Designing a nanobody against a PaaI family thioesterase

The target was a PaaI family thioesterase from Pseudomonadota, possibly a single domain of a larger protein.

Target sequence: MTPALAQAFLSENFAPWVLALNPTVTEIGERGTTLSIPITPELNRTGGIVSGQAITALADTAMVLACGGHLGAMTPVGTVTLDTQFLRPASGDGLRAVAEVTRAGRSMIFARCTVIAEPRGTPVAMATATFAR

Starting nanobody: QVQLVESGGGLVQAGGSLRLSCAASGFTFSKNNMRWYRQAPGKEREWVAAILFNGGATYYADSVKGRFTISRDNAKNTVYLQMNSLKPEDTAVYYCNVLLVEPGGTAYNYWGQGTQVTVSA

Structure prediction before any mutation:
Amino acid sequence: MTPALAQAFLSENFAPWVLALNPTVTEIGERGTTLSIPITPELNRTGGIVSGQAITALADTAMVLACGGHLGAMTPVGTVTLDTQFLRPASGDGLRAVAEVTRAGRSMIFARCTVIAEPRGTPVAMATATFAR
Amino acid sequence: QVQLVESGGGLVQAGGSLRLSCAASGFTFSKNNMRWYRQAPGKEREWVAAILFNGGATYYADSVKGRFTISRDNAKNTVYLQMNSLKPEDTAVYYCNVLLVEPGGTAYNYWGQGTQVTVSA
Repeated sequence: MTPALAQAFLSENFAPWVLALNPTVTEIGERGTTLSIPITPELNRTGGIVSGQAITALADTAMVLACGGHLGAMTPVGTVTLDTQFLRPASGDGLRAVAEVTRAGRSMIFARCTVIAEPRGTPVAMATATFAR
Repeated sequence: QVQLVESGGGLVQAGGSLRLSCAASGFTFSKNNMRWYRQAPGKEREWVAAILFNGGATYYADSVKGRFTISRDNAKNTVYLQMNSLKPEDTAVYYCNVLLVEPGGTAYNYWGQGTQVTVSA
């Protein structure tokens, strides 16, 4: 699994509003997946910080890709649970979501994601999810 | 083990220049963003500059923009900070930084020992 293949999968299989985040797959493999988006004014809420909805959409997308990276092939999965903890206000030029699979069972995959605001390198959110296979 | 070793600090007169270096080891340097921070006596550590691993985009705090330049050499696992037009308010210990997300999701900031920059009036 390569970033280019994961990027193509993302472009072909995700809703247009998710793609409007301009996500880039910068790393994907068995150990983890990194997905980045620029911070643009459209993602901000009042006060000039990135909305929780944008952060959550990024984290969910990153964890879906991490399932494919872990399994060595992109497969359809459905989100069953998604829990996001917002640690600090998010601001900067971009967000980097670092996702990994914690356990892949026969019917369920468990994943986590850490979201970093760049360029300062600030952890701004943590998420966990379960996916049905 | 992650190691960051800064060098190149010293005493310089206002208006002068210095070039700092940070030798990195213990992680995949070419896949990680690198940063410089500084800490003046009695003040909190503040962000100075960053350079991204992909594409090499650079970012600067407003207080140093136009005077400082961050760069990297992936073949040498080294990040640099060229400091021009130095002012007394640039006096600080300068730290190299990398943030790594470890297996299990915990994000850790790693710091070097720092190198002292002193700018005399």

The site was a patch of β-strands with an adjoining loop that carried the target's Pro119 and Arg120. Nanobody residues are numbered sequentially, not by an antibody scheme. All structures and binding outcomes here were predicted by computation, and none was measured. Each design was built on the best one so far, the incumbent, and compared with it.

1. R35Q, L99F and G104R rendered the binder far weaker in the prediction. In CDR1, Arg35 had formed a salt bridge with the target's Glu118 and hydrogen-bonded to the backbone of Pro119 and Arg120, despite the like charge of nearby Arg96. In CDR3, Leu99 had rested on the target's Ile116 and Pro123, while the Gly104 backbone bonded to Glu100 and Arg112. Glutamine cannot form that salt bridge, but the variant had no reliable pose and no one substitution could be blamed.

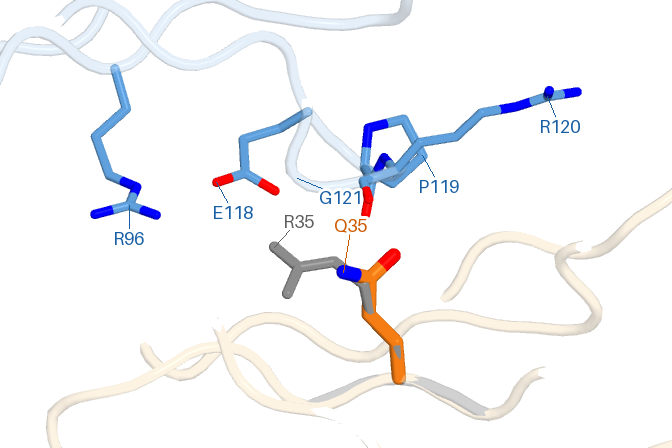
R35Q laid onto the earlier pose near target Arg96, Glu118, Pro119 and Arg120, with the old side chain gray, the new one orange and target residues blue. Each close-up shows one of several predicted models, with close polar atoms joined by dashes; a bond that most other predictions lack is treated as absent in the text.

2. Versus the incumbent, the design with A50S, L99I and A107L was predicted to bind much worse. Ala50 in CDR2 had lain against the target's Pro119, and Leu99 and Ala107 had shared its Pro123. No convincing complex emerged. A new hydroxyl, an altered branch point and extra bulk might each have disturbed these nonpolar contacts.

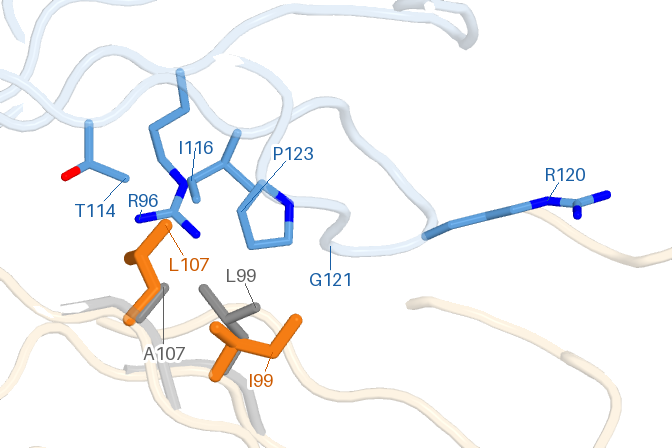
L99I and A107L laid onto the earlier pose near target Ile116 and Pro123.

3. With Y59M and G105F, predicted binding weakened sharply. Tyr59 in CDR2 had covered the target's Asp93 and Pro119, and the Gly105 backbone had hydrogen-bonded to Glu100 and Thr114. The variant could not be placed with confidence. It had both lost a flat ring that suited proline and gained one where CDR3 ran close to the target's strands, so either could have mattered.

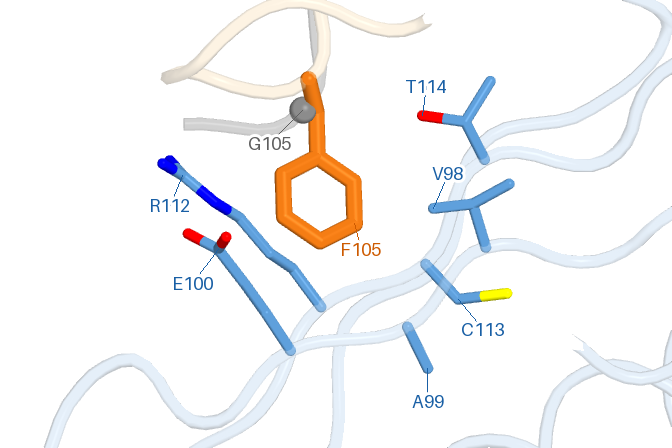
G105F with target Glu100, Arg112 and Thr114.

4. The V101L variant's modelled binding fell far short of the incumbent's. Val101 in CDR3 had sat on the target's Val98 and Thr114, and this substitution alone left the pose uncertain. Leucine is also hydrophobic, but it is longer and branches farther from the backbone, so shape probably mattered here as well as nonpolar character.

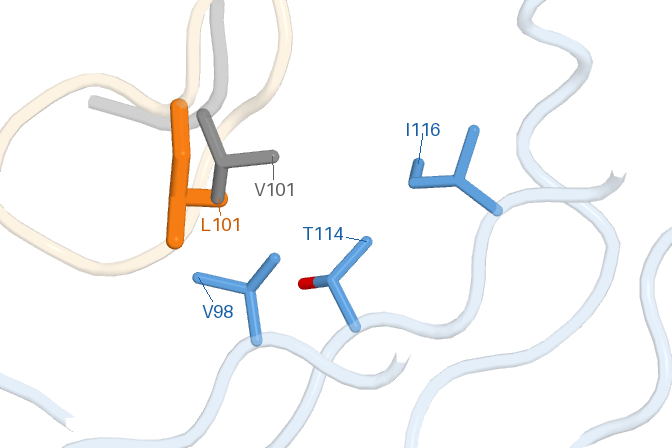
V101L laid onto the earlier pose near target Val98, Thr114 and Ile116.

5. Computationally, the binder carrying N109L bound very unfavorably compared with the incumbent. Asn109 in CDR3 had only grazed the target's Gly121, yet the leucine variant had no dependable pose. So slight a contact did not explain the result, although an effect on the loop's own conformation was possible.

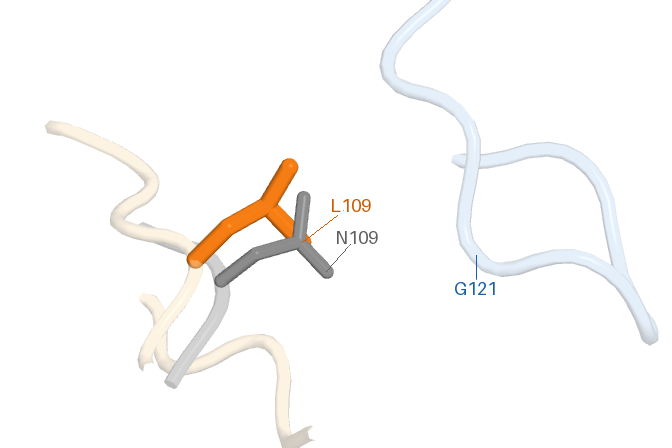
N109L with target Gly121.

6. G105D made the binder much less potent in the model, and no well-defined pose remained. Aspartate would have brought a negative charge beside the target's Glu100, to which the Gly105 backbone had bonded. Since phenylalanine here had also accompanied a large loss, the broader inference was that the position needed glycine's small size or backbone freedom.

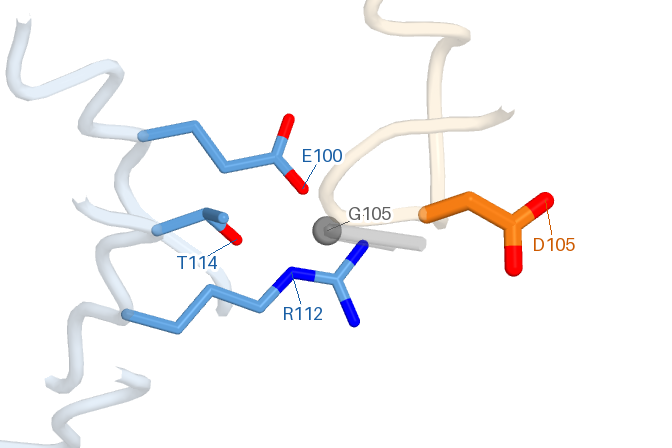
G105D with target Glu100, Arg112 and Thr114.

7. Against the incumbent, the combination of N33L, R35N and L99Y was expected to bind far worse. Asn33 in CDR1 and Arg35 had both engaged the target's Glu118. Leucine offers no side-chain hydrogen bond, asparagine lacks arginine's reach and charge, and tyrosine put a polar-tipped ring where Leu99 had met Ile116 and Pro123. The pose became unreliable, perhaps for several of these reasons.

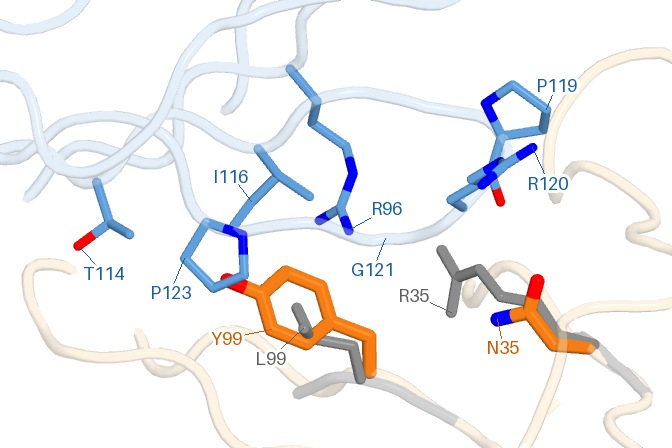
L99Y and R35N laid onto the earlier pose near target Ile116, Pro119, Arg120 and Pro123.

8. With R35H, N54W and N109L, computed binding dropped steeply, and the binder found no clear placement. Histidine, shorter and mostly neutral, was a poor stand-in for Arg35 at the target's Glu118. Asn54 in CDR2 had merely brushed the target's Thr26. However, N109L had caused a large loss by itself, so this design said little about the other two substitutions.

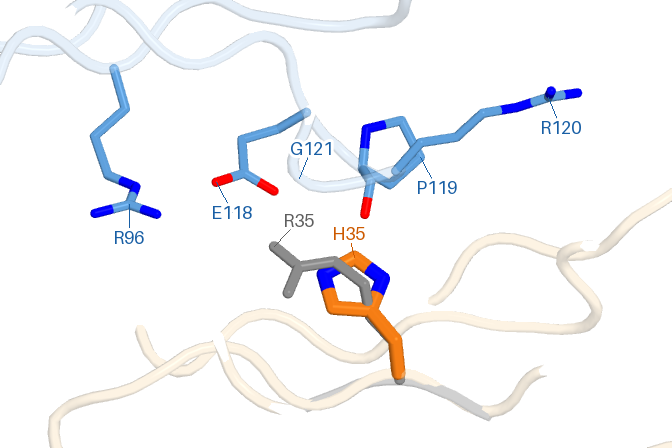
R35H laid onto the earlier pose near target Arg96, Glu118, Pro119 and Arg120.

9. The L52M variant outperformed the incumbent in predicted binding. Leu52 in CDR2 had made no consistent contact, whereas methionine packed against the target's Pro119. Its longer, flexible side chain presumably reached a nonpolar surface that leucine could not. L52M was carried forward in the new incumbent.

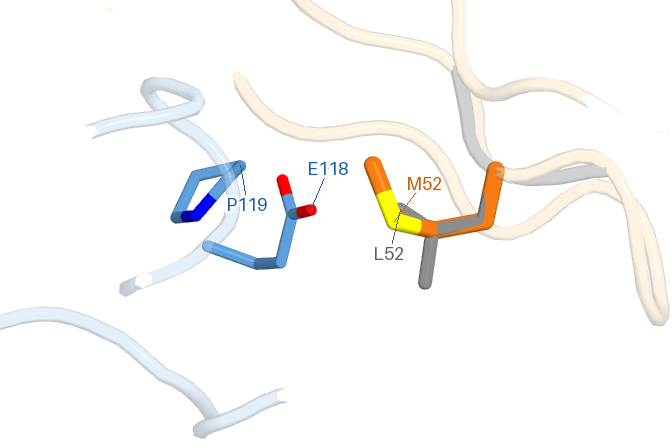
L52M with target Glu118 and Pro119.

10. In the model, the binder carrying N54D, G104L and N109T compared very poorly with the incumbent. Leu104 kept the backbone hydrogen bonds to the target's Glu100 and Arg112, so these did not strictly require glycine. Asp54 and Thr109 lost their predecessors' faint contacts with Thr26 and Gly121. Elsewhere, the binder's Tyr59 came off the target's Asp93 and Ala107 came off Pro123, suggesting a wider shift that could not be traced to one substitution.

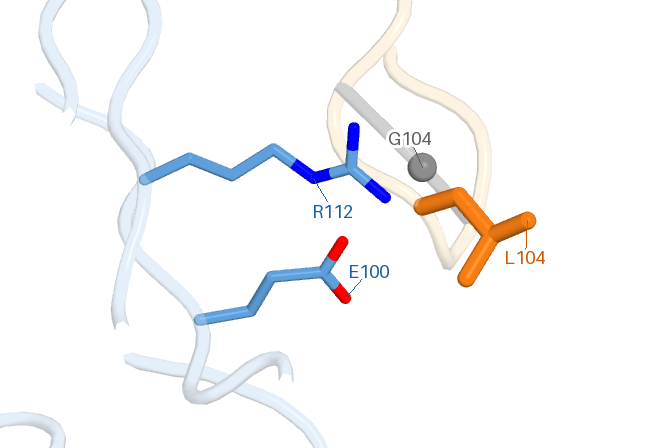
G104L with target Glu100 and Arg112.

11. F53V and N54V rendered the binder more potent in the prediction. Both original CDR2 residues had only skimmed the target's Thr26, but Val53 now packed on Thr26 and Val54 on Thr24. Compact, branched side chains plausibly fitted the threonines' methyl groups. The binder's Lys31 also gained contact with the target's Glu27, and Met52 with Glu118, although Arg35 lost its hydrogen bond to the Arg120 backbone. Both valines were retained in the new incumbent, their separate contributions unknown.

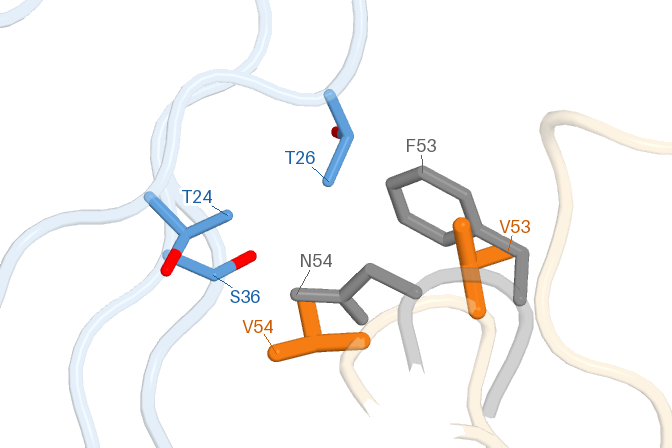
N54V and F53V with target Thr24, Thr26 and Ser36, the old binder laid onto the new pose.

12. Relative to the incumbent, the design with K31T, T106I and Y108K was predicted to bind better. Thr31 in CDR1 lay against the target's Glu27 as lysine had, and CDR3 positions 106 and 108 made no persistent contact before or after. The binder's Leu99 gained a backbone hydrogen bond to the target's Arg96, and Gly105 recovered one to Glu100, which had evidently lapsed along the way. CDR3 may have settled better, but the new side chains' own contacts did not explain the gain. This design became the incumbent.

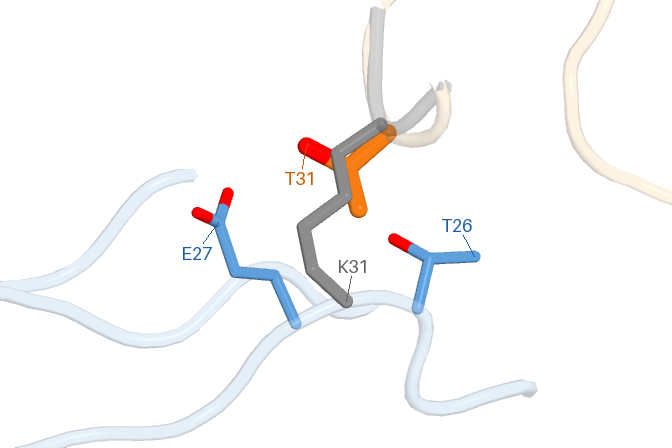
K31T with target Thr26 and Glu27.

13. With N33S, Y59F and V101I, modelled binding weakened greatly. Phe59 still covered the target's Asp93 and Pro119, and Ile101 kept Val98, Thr114 and Ile116, as valine had in the incumbent. The shorter Ser33, however, lost the hydrogen bond to Glu118. CDR2 also shifted: Ala50 regained the target's Pro119, Val53 left Thr26, and Val54 moved from Thr24 to Thr26. The Leu99 backbone bond to Arg96 disappeared too. Losing Asn33 was a plausible cause, but it was not tested alone.

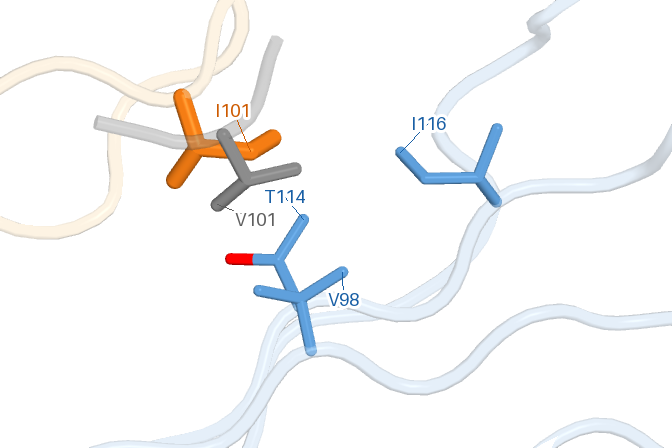
V101I with target Val98, Thr114 and Ile116.

14. The predicted binding of the variant with N32W and A107Y lagged far behind the incumbent's. Asn32 in CDR1 had been at the fringe of the target's Arg96, and Ala107 by now only lightly touched Ile116 and Pro123. Large rings might have filled those gaps, but no trustworthy pose was found. They may instead have crowded the interface or distorted the loops.

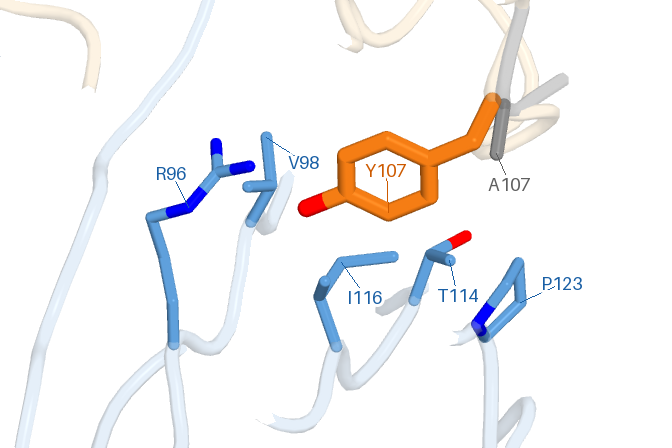
A107Y laid onto the earlier pose near target Ile116 and Pro123.

15. Computationally, the binder carrying N33D and Y59E bound much less favorably than the incumbent, with no credible pose. Asn33 had hydrogen-bonded to the target's Glu118, and Tyr59 had lain over Asp93 and Pro119. Each substitution put a carboxylate near an acidic target residue, making repulsion a reasonable inference, though the milder changes at these positions had also been part of large losses.

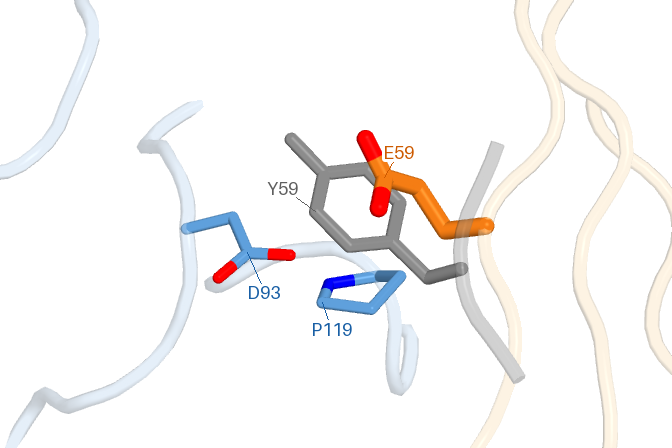
Y59E with target Asp93 and Pro119.

The best design overall was design 12, which carried K31T, L52M, F53V, N54V, T106I and Y108K. It had a confidently modelled interface and was predicted to bind far better than the starting nanobody.

Final nanobody: QVQLVESGGGLVQAGGSLRLSCAASGFTFSTNNMRWYRQAPGKEREWVAAIMVVGGATYYADSVKGRFTISRDNAKNTVYLQMNSLKPEDTAVYYCNVLLVEPGGIAKNYWGQGTQVTVSA

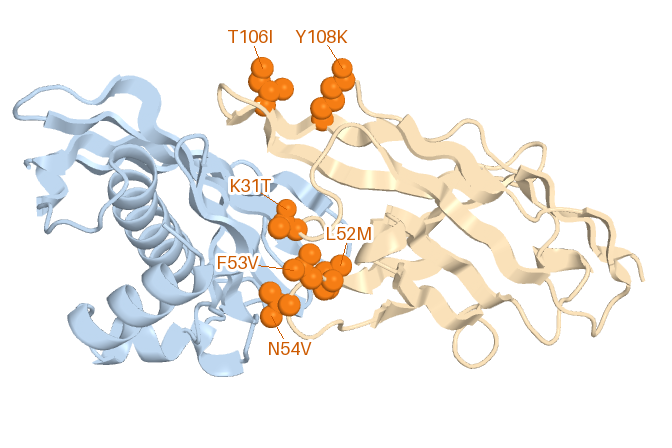
The final complex, with the target pale blue, the binder pale orange and the side chains that differ from the start as orange spheres.

The predictions favored a binder that met the target's Glu118 with a hydrogen-bonding Asn33 and a long, positive Arg35, and surrounded Pro119 with the nonpolar surfaces of framework Trp47, Met52 and Tyr59. Methionine at 52 was the only gain isolated to one substitution. Small branched residues at 53 and 54, tested together, suited the target's Thr26 and Thr24, with Thr31 beside Glu27.

In CDR3, the predictions favored Leu99 on the target's Ile116, compact Val101 on Val98, Thr114 and Ile116, and glycines at 104 and 105 presenting their backbone to Glu100, Arg112 and Thr114. The clearest things to avoid were leucine at 101 or 109 and aspartate at 105, each very costly by itself in the model. Combined substitutions argued more tentatively against replacing Asn33, Arg35, Tyr59 or Leu99, adding bulk at 32, 104 or 107, and placing acids opposite the target's Asp93 and Glu118.